# Supplementary Note: Computed Mutations at a Nanobody Interface with a Ubiquinone Biosynthesis Protein

The target was a ubiquinone biosynthesis protein from Pelagomonadales, possibly one domain of it.

Target sequence: MRTTLCAAFASIAAALRTTHRRALLLSPASLYPLAVRAEPLPSGRKELYALVADARRQLDPVPGLLEARKWDSVRAILITPPLSDCWGKNARPLLRDFAAALGDSGGDELAALEAREDAMSHLRYLDMAVYNNVFSPAGGDAAVSASKDLVRQYVELPAQELAASTKALDILVDLGKVK

Starting nanobody, numbered sequentially rather than by an antibody scheme: EVQLVESGGGLVQPGGSLRLSCAASGRTDFIYITAWFRQAPGQEREFVAGIDWMGINTLYADSVRGRFTNSRDNSKNTLYLQMNSLRAEDTAVYYCAALDWPKGLPHLSEEDVDYWGQGTLVTVSS

Predicted structure:
Amino acid sequence: MRTTLCAAFASIAAALRTTHRRALLLSPASLYPLAVRAEPLPSGRKELYALVADARRQLDPVPGLLEARKWDSVRAILITPPLSDCWGKNARPLLRDFAAALGDSGGDELAALEAREDAMSHLRYLDMAVYNNVFSPAGGDAAVSASKDLVRQYVELPAQELAASTKALDILVDLGKVK
Amino acid sequence: EVQLVESGGGLVQPGGSLRLSCAASGRTDFIYITAWFRQAPGQEREFVAGIDWMGINTLYADSVRGRFTNSRDNSKNTLYLQMNSLRAEDTAVYYCAALDWPKGLPHLSEEDVDYWGQGTLVTVSS
């Protein structure tokens, strides 16, 4: 017996306000890049720093997208390299290699490794929080009037994880500027 | 690899209660969904209860709604199934299941499961 459980119903119930296109855009398979094989990372500190700076800039539109509840757009950003290399399951070792390059050139490798752990953890939790909002029966404006758990799910948790992710990547960028 | 280890099965009288545990270990960082399935003798394995990683969205098969409660303790990577008001038809091997990133969440069917536990037997009998 195949249990057809209600993540679809949850999306449908939540979609009263968002019916126009979001259910079709919620297919998880269509959100992921089709890249079969990632390019090797550069080995130089300057080139690695550029990728870290690019990853940080990928977060620039995310506050507005969270406010607009464009969950699929946020997930699309999070799974796109180089940002996805900071946290993803199949990530290239961008932040580890960057930290090592800092250490080899007199920079603060330990601080970079600490910020790496923070970035990895909070980017992952940001993706999980946004993922839950895609499939929650309480998605959309109706959820804001519901329970404390739903307000936390839609409003507080993604914002908290974005702030922590941004802080961690800002630390990494700042470390890359120091000789 | 993820490993799932169930415990807590046993023999119980109708109307009784049991709590099943499933300890997860290995690369659990990307497990987005965990669930319980069960298989009675001669039957296909069926979904019982599911829960997302945050412990907010829970789903139950109609046959167990109101009697079973699925929950998580993320500090211990442990999934629980509290089974109350047990009936003879709840007799089955209960399996812990996990779905890995980047899976979607419209369905929790056995074909979508990435990792299975070994199962724990629950027998409800007088």
């Amino acid at each position: 017996m195949r249990t057809t459980l209600c993540a679809a119903f949850a999306s449908i119930a939540a979609a009263l306000r968002t019916t126009h296109r979001r259910a079709l855009l919620l297919s998880p398979a269509s959100l992921y890049p089709l890249a079969v094989r990632a390019e090797p990372l550069p080995s130089g500190r300057k080139e690695l720093y550029a990728l870290v700076a690019d990853a940080r800039r990928q977060l620039d539109p995310v506050p507005g997208l969270l406010e607009a509840r464009k969950w699929d757009s946020v997930r699309a950003i999070l799974i796109t390299p180089p940002l996805s290399d900071c946290w993803g399951k199949n990530a290239r070792p961008l932040l580890r290699d960057f930290a090592a390059a800092l250490g080899d050139s007199g920079g603060d490798e330990l601080a970079a490794l600490e910020a790496r752990e923070d970035a990895m953890s909070h980017l992952r939790y940001l993706d999980m929080a946004v993922y839950n909002n895609v499939f929650s029966p309480a998605g959309g404006d109706a959820a804001v009037s519901a329970s404390k758990d739903l307000v936390r799910q839609y409003v507080e948790l993604p914002a908290q994880e974005l702030a922590a992710s941004t802080k961690a990547l800002d630390i990494l960028v700042d470390l890359g500027k120091v000789k | 690899e993820v490993q799932l280890v169930e415990s807590g099965g046993g023999l119980v009288q109708p109307g009784g209660s049991l709590r099943l545990s499933c300890a997860a270990s290995g690369r659990t960082d990307f497990i987005y969904i965990t669930a319980w399935f069960r298989q009675a003798p001669g039957q296909e394995r069926e979904f019982v209860a599911g829960i997302d990683w945050m412990g907010i969205n829970t789903l139950y098969a109609d046959s167990v709604r109101g009697r079973f409660t699925n929950s998580r303790d993320n500090s211990k990577n442990t999934l629980y199934l509290q089974m109350n008001s047990l009936r003879a038809e709840d007799t089955a091997v209960y399996y812990c299941a996990a779905l890995d990133w980047p899976k979607g969440l419209p369905h929790l069917s056995e074909e979508d499961v990435d990792y299975w536990g070994q199962g724990t037997l629950v027998t409800v009998s007088s």

Nothing here was measured in a laboratory; the structures were modelled, and each effect was called from a structure prediction model's own score for the interface.

## CDR2 near M128 and CDR1 near R124

The variant W53Y plus S109Q was compared with the starting design, the first baseline. Its predicted affinity showed a loss, and the baseline was kept. In the baseline, W53 in CDR2 packed against the target's M128, while S109 in CDR3 had no lasting contact. Neither new side chain was placed with confidence. Tyrosine offers less surface than tryptophan, which may have cost packing, but the pair was not separated.

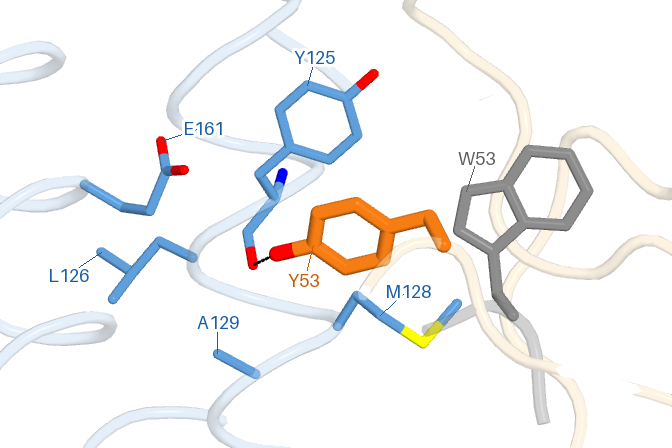
W53Y beside target residues Y125, M128 and E161, with the old side chain in gray, the new one in orange and the target in blue. The close-ups each come from a single predicted structure, whose polar contacts are dashed; the discussion ignores those that don't recur across predictions.

D29S, tested alone against the same baseline, was flagged as a possible affinity loss and was not carried forward. D29 sat in CDR1, where it packed on the target's R124 and its backbone hydrogen-bonded to that residue. S29 had no reliable position in the model. A backbone bond does not by itself require an aspartate side chain, so the contacts did not settle why serine fared worse.

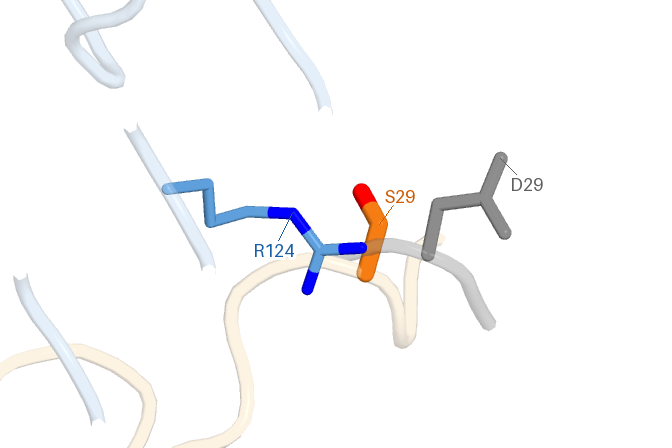
D29S in CDR1 beside target residue R124.

S109T and Y115W, both in CDR3, were tested together. The pair was predicted to weaken binding to the target, and the baseline stood. S109 had touched nothing consistently, and Y115 only grazed the target's K89. The model was unsure of both replacements. With so little contact to lose, the recorded interface did not explain the result.

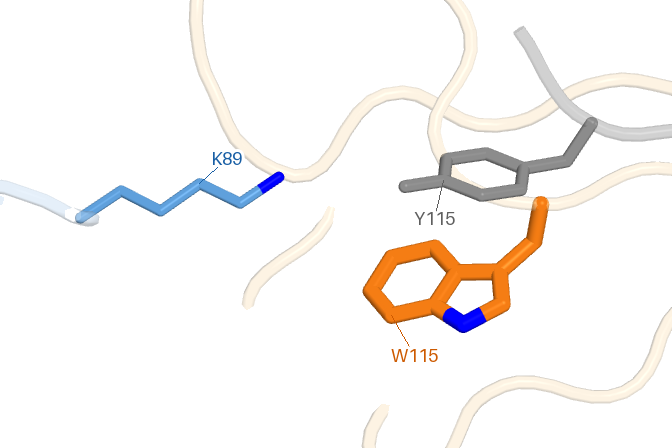
Y115W in CDR3 beside target residue K89.

D29K was combined with M54H. The binding outlook was likely negative, so neither mutation was kept. D29 had packed on the target's R124, and M54 in CDR2 had packed on the target's N132; both contacts became uncertain. Lysine would have set a positive charge near the positive R124, a plausible source of repulsion, although M54H might have contributed as much.

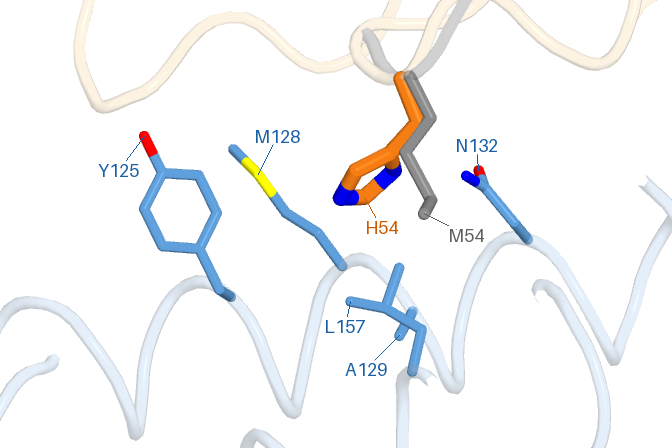
M54H in CDR2, laid onto the earlier design's pose, beside target residues Y125, M128, N132 and L157.

## The CDR1 aromatics and their neighbors

The variant Y32H plus Y115F returned a loss of predicted affinity against the unchanged baseline. Y32 in CDR1 had hydrogen-bonded to the target's D127 and packed on its M128 and Y131, whereas Y115 made only a marginal contact with K89. Neither replacement was confidently placed. Histidine's smaller ring probably covered M128 and Y131 less well, but the effect of Y115F was not isolated. The baseline was retained.

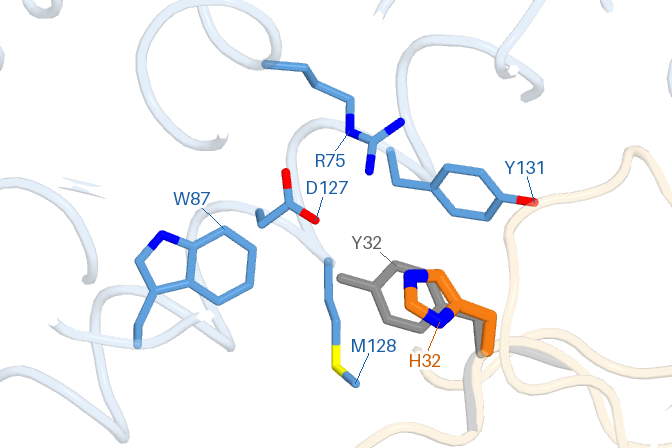
Y32H in CDR1, laid onto the earlier design's pose, beside target residues D127, M128 and Y131.

F30T and P102A formed the next variant, flagged as a possible affinity loss. In CDR1, F30 had packed across the target's W87, G88, K89 and R124; P102 in CDR3 had no steady partner. The new contacts could not be read with confidence. Threonine lacks an aromatic ring, which may have left the surface around W87 poorly covered. Neither mutation was adopted, and their effects remained entangled.

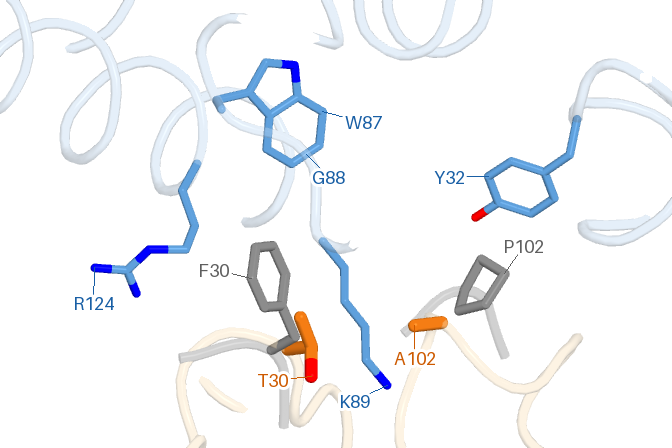
F30T and P102A, laid onto the earlier design's pose, beside target residues W87, G88, K89 and R124.

D29G was tried alone and was predicted to leave binding to the target about unchanged. The baseline was kept. Glycine removed the whole side chain that had packed on the target's R124, and the model gave no dependable view of what remained. The aspartate side chain therefore seemed to add little overall. That did not explain why serine at the same position had been predicted to do worse.

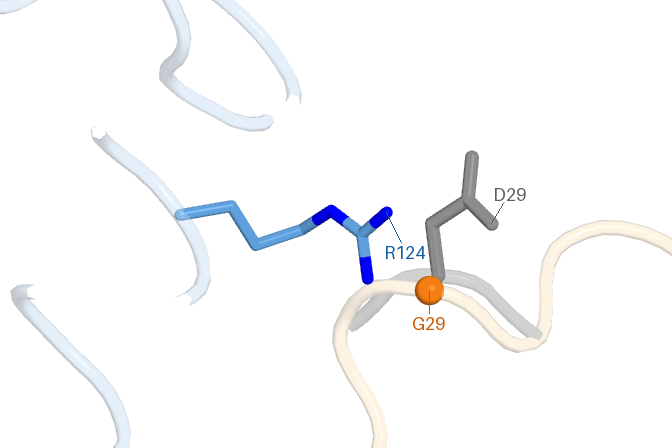
D29G in CDR1, laid onto the earlier design's pose, beside target residue R124.

For R27F in CDR1 with L108M in CDR3, the binding outlook was likely negative, and the baseline did not change. Neither original residue had a steady target contact, and neither replacement gained one that could be trusted. The loss thus had no visible explanation at the interface, nor could it be assigned to one of the two mutations.

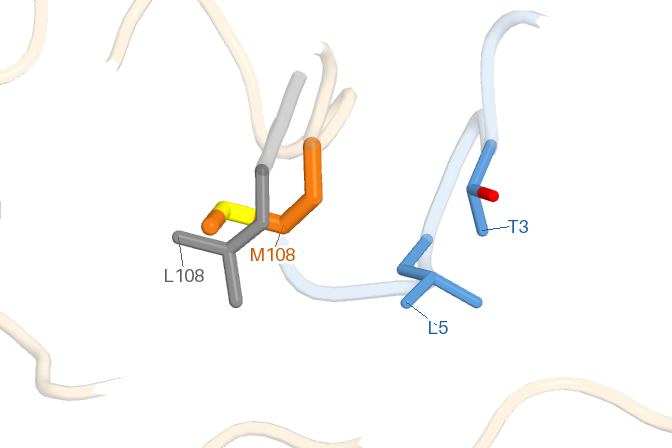
L108M in CDR3, laid onto the earlier design's pose, beside target residues T3 and L5.

D29E was paired with I56D, and the variant showed a predicted loss of affinity. It was set aside. D29 had held its backbone bond and packing at the target's R124, while I56 in CDR2 had packed on the target's Q153. Both new positions were uncertain. D29E kept the negative charge, whereas I56D put a charge where a greasy side chain had been; the latter may have mattered more, but this was not tested separately.

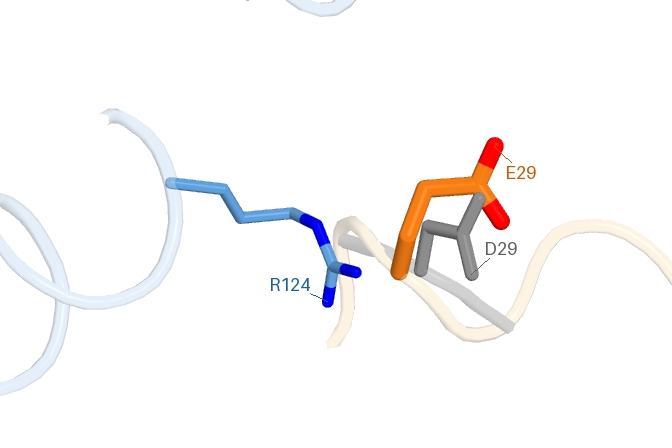
D29E in CDR1, laid onto the earlier design's pose, beside target residue R124.

## CDR3 near Y131 and CDR1 near W87

G104E, a single CDR3 mutation, was flagged as a possible affinity loss, and G104 was retained. The glycine had lain close to the target's Y131 with only slight contact. The glutamate could not be placed reliably. Its larger, charged side chain may have fitted poorly beside that aromatic residue.

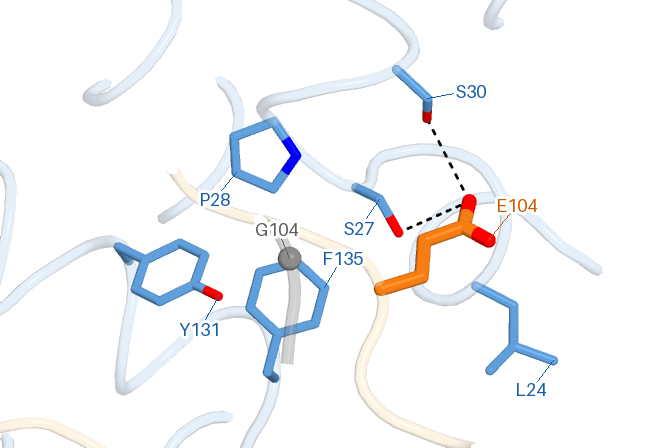
G104E in CDR3 beside target residues L24, P28, Y131 and F135.

F30Y and L105F were tested as a pair and predicted to leave binding to the target roughly unchanged. The baseline held. Y30 kept the packing on the target's G88, K89 and R124 and hydrogen-bonded to the backbone of W87. F105, replacing a CDR3 leucine without a steady contact, packed on the target's V134, as did P106 after the modelled pose shifted. Keeping an aromatic ring at position 30 probably preserved most of that contact, but the added contacts brought no predicted net benefit.

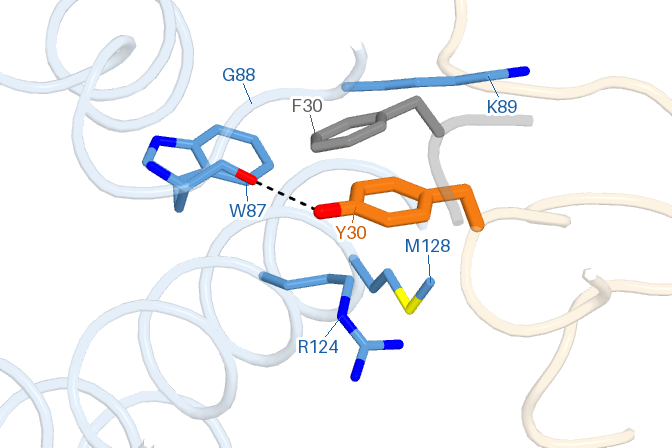
F30Y in CDR1 beside target residues W87, G88, K89 and R124.

F30L with N57R had a likely negative binding outlook against the same baseline, and both were dropped. F30 had covered the target's W87, G88, K89 and R124, while N57 in CDR2 had packed on the target's S136. The modelled replacements were not dependable. Leucine is greasy but not aromatic, so it may have been a poor substitute for F30. N57R could also have caused some or all of the loss.

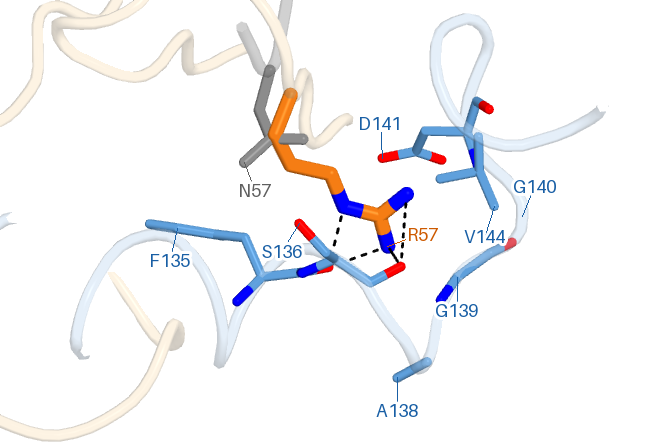
N57R in CDR2 beside target residues F135, S136, G139 and D141.

F30G examined position 30 by itself, and its predicted affinity fell. The baseline was unchanged. Glycine took away the side chain that had packed on the target's W87, G88, K89 and R124, and no confident replacement contacts appeared. Because this mutation stood alone, the loss could be assigned to position 30, most likely to the missing aromatic surface.

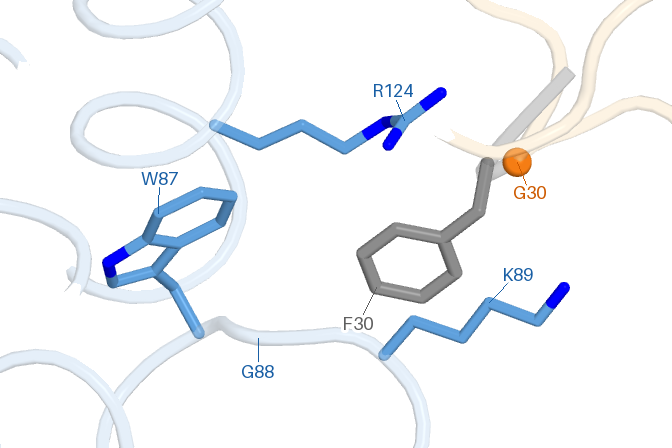
F30G in CDR1 beside target residues W87, G88, K89 and R124.

## The CDR3 loop and the aromatic contacts

L105P and L108Y, both in CDR3, were flagged together as a possible affinity gain, and both were carried into a new baseline. Neither position had a steady target contact before or after the change. The modelled pose shifted, however, and the backbone of G104 now hydrogen-bonded to the target's Y131. That bond may have helped, but the direct contacts of P105 and Y108 did not explain the gain, and the two were not tested apart.

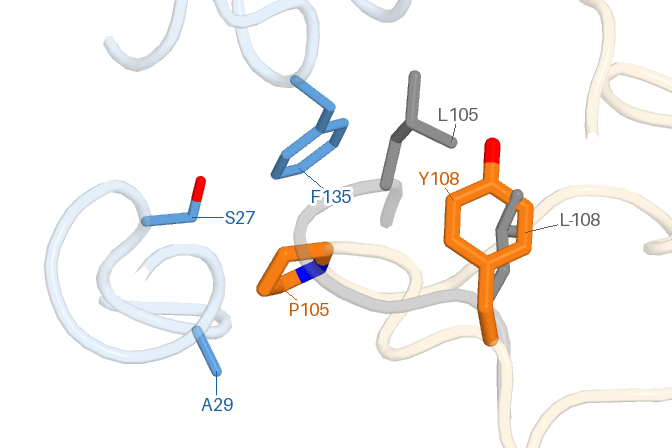
L105P and L108Y, with the old binder laid onto the new pose, beside target residues S27, A29 and F135.

Y32K was joined to W101E on this new baseline, and the pair was predicted to weaken binding to the target greatly. Neither was kept. Y32 had hydrogen-bonded to the target's D127 and packed on D127, M128 and Y131; W101 in CDR3 had packed on I79, W87, G88 and K89. Neither new side chain had a trustworthy pose. Losing two aromatic side chains at once probably outweighed any attraction between the new charges and the target's D127 or K89.

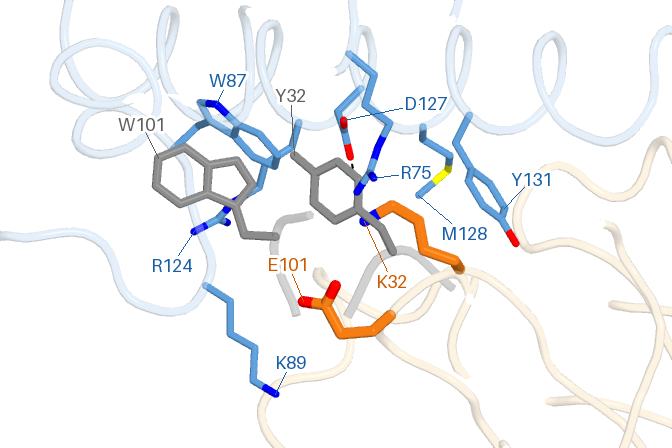
Y32K and W101E beside target residues W87, K89, D127, M128 and Y131.

## CDR2 beside the helix from Y125 to N132

W53Y was tested alone on the baseline carrying P105 and Y108. Its binding outlook was likely positive, and Y53 joined the baseline. W53 had packed on the target's Y125 and M128; Y53 packed on both and also on N132. The pose shifted, and L59 gained packing on the target's P137. Tyrosine's smaller, more polar side chain may have suited this mixed surface. The earlier loss came with S109Q on a different baseline, so the two results were not directly comparable.

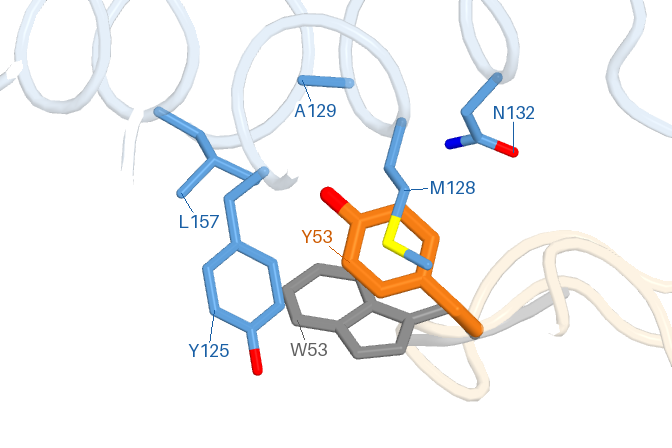
W53Y in CDR2, with the old binder laid onto the new pose, beside target residues Y125, M128 and N132.

D52G in CDR2 and K103Q in CDR3 were combined, and the variant showed a large gain in predicted affinity. Both were adopted. D52 had hydrogen-bonded to and packed on the target's N132, which G52 barely met. K103 had skimmed the target's R75; Q103 lay lightly against R75 and P33. As the pose moved, I33 and F47 packed on the target's F135 and I56 on its L150, although N57 lost hydrogen bonds to S136 and Q153, and L59 lost its packing on P137. Removing a positive charge near R75 may have helped, but neither mutation could be credited alone.

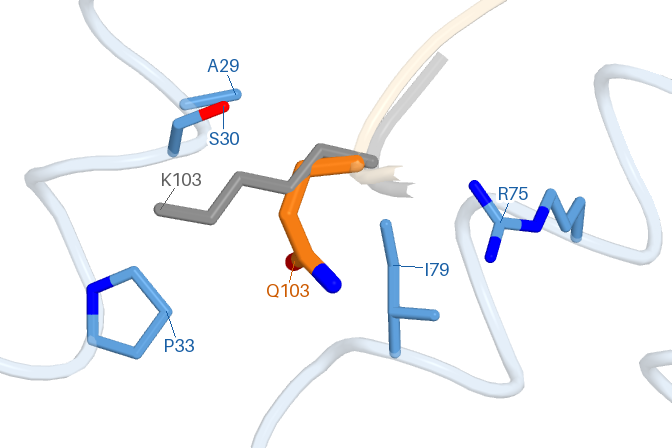
K103Q in CDR3, with the old binder laid onto the new pose, beside target residues P33, R75 and I79.

## The final complex

Final nanobody: EVQLVESGGGLVQPGGSLRLSCAASGRTDFIYITAWFRQAPGQEREFVAGIGYMGINTLYADSVRGRFTNSRDNSKNTLYLQMNSLRAEDTAVYYCAALDWPQGPPHYSEEDVDYWGQGTLVTVSS

This last baseline was the best design overall, with predicted binding far better than the start. It carried D52G, W53Y, K103Q, L105P and L108Y. Its modelled interface was confident: F30 and W101 packed around the target's W87 and K89, Y32 engaged D127, M128 and Y131, and Y108 packed on F135 and hydrogen-bonded to its backbone. N57 hydrogen-bonded to the backbones of the target's N132 and S136, and to N133 and Y154.

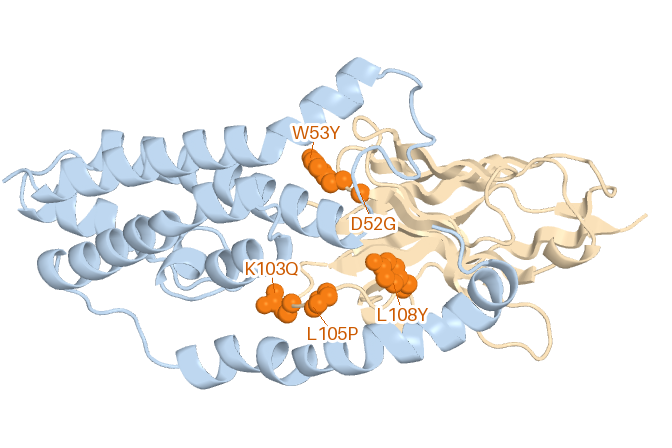
The whole final complex, with the target in pale blue, the binder in pale orange and the side chains that differ from the start as orange spheres.

## What this target wants from a binder

The predictions most clearly favored an aromatic side chain at position 30, against the target's W87, G88, K89 and R124. Glycine lost there on its own, threonine and leucine lost in pairs, and tyrosine held level alongside L105F. Tyrosine at 32 and tryptophan at 101 also appeared worth keeping, although their replacements were tested only in combinations.

At position 53, tyrosine was favored on the later baseline, facing Y125 and M128. Nearby, greasy side chains at 54 and 56 and asparagine at 57 were the safer choices; histidine, aspartate and arginine, respectively, all appeared in losing pairs. In CDR3, glycine at 104 was preferred to glutamate. Proline at 105 with tyrosine at 108 gained as a pair, as did glycine at 52 with glutamine at 103, so each pair is best treated as a unit until separated.

Position 29 gave no simple rule: glycine matched aspartate, serine lost, and lysine and glutamate lost in company. Added positive charge near R124 or R75 is best avoided, while the final model's salt bridges, D100 with the target's K89 and R65 with its D141, suggest where opposite charges may fit. Changes at 109 and 115 also occurred only in losing pairs, without a contact that explained why. Residues with little visible contact should therefore not be assumed free to change.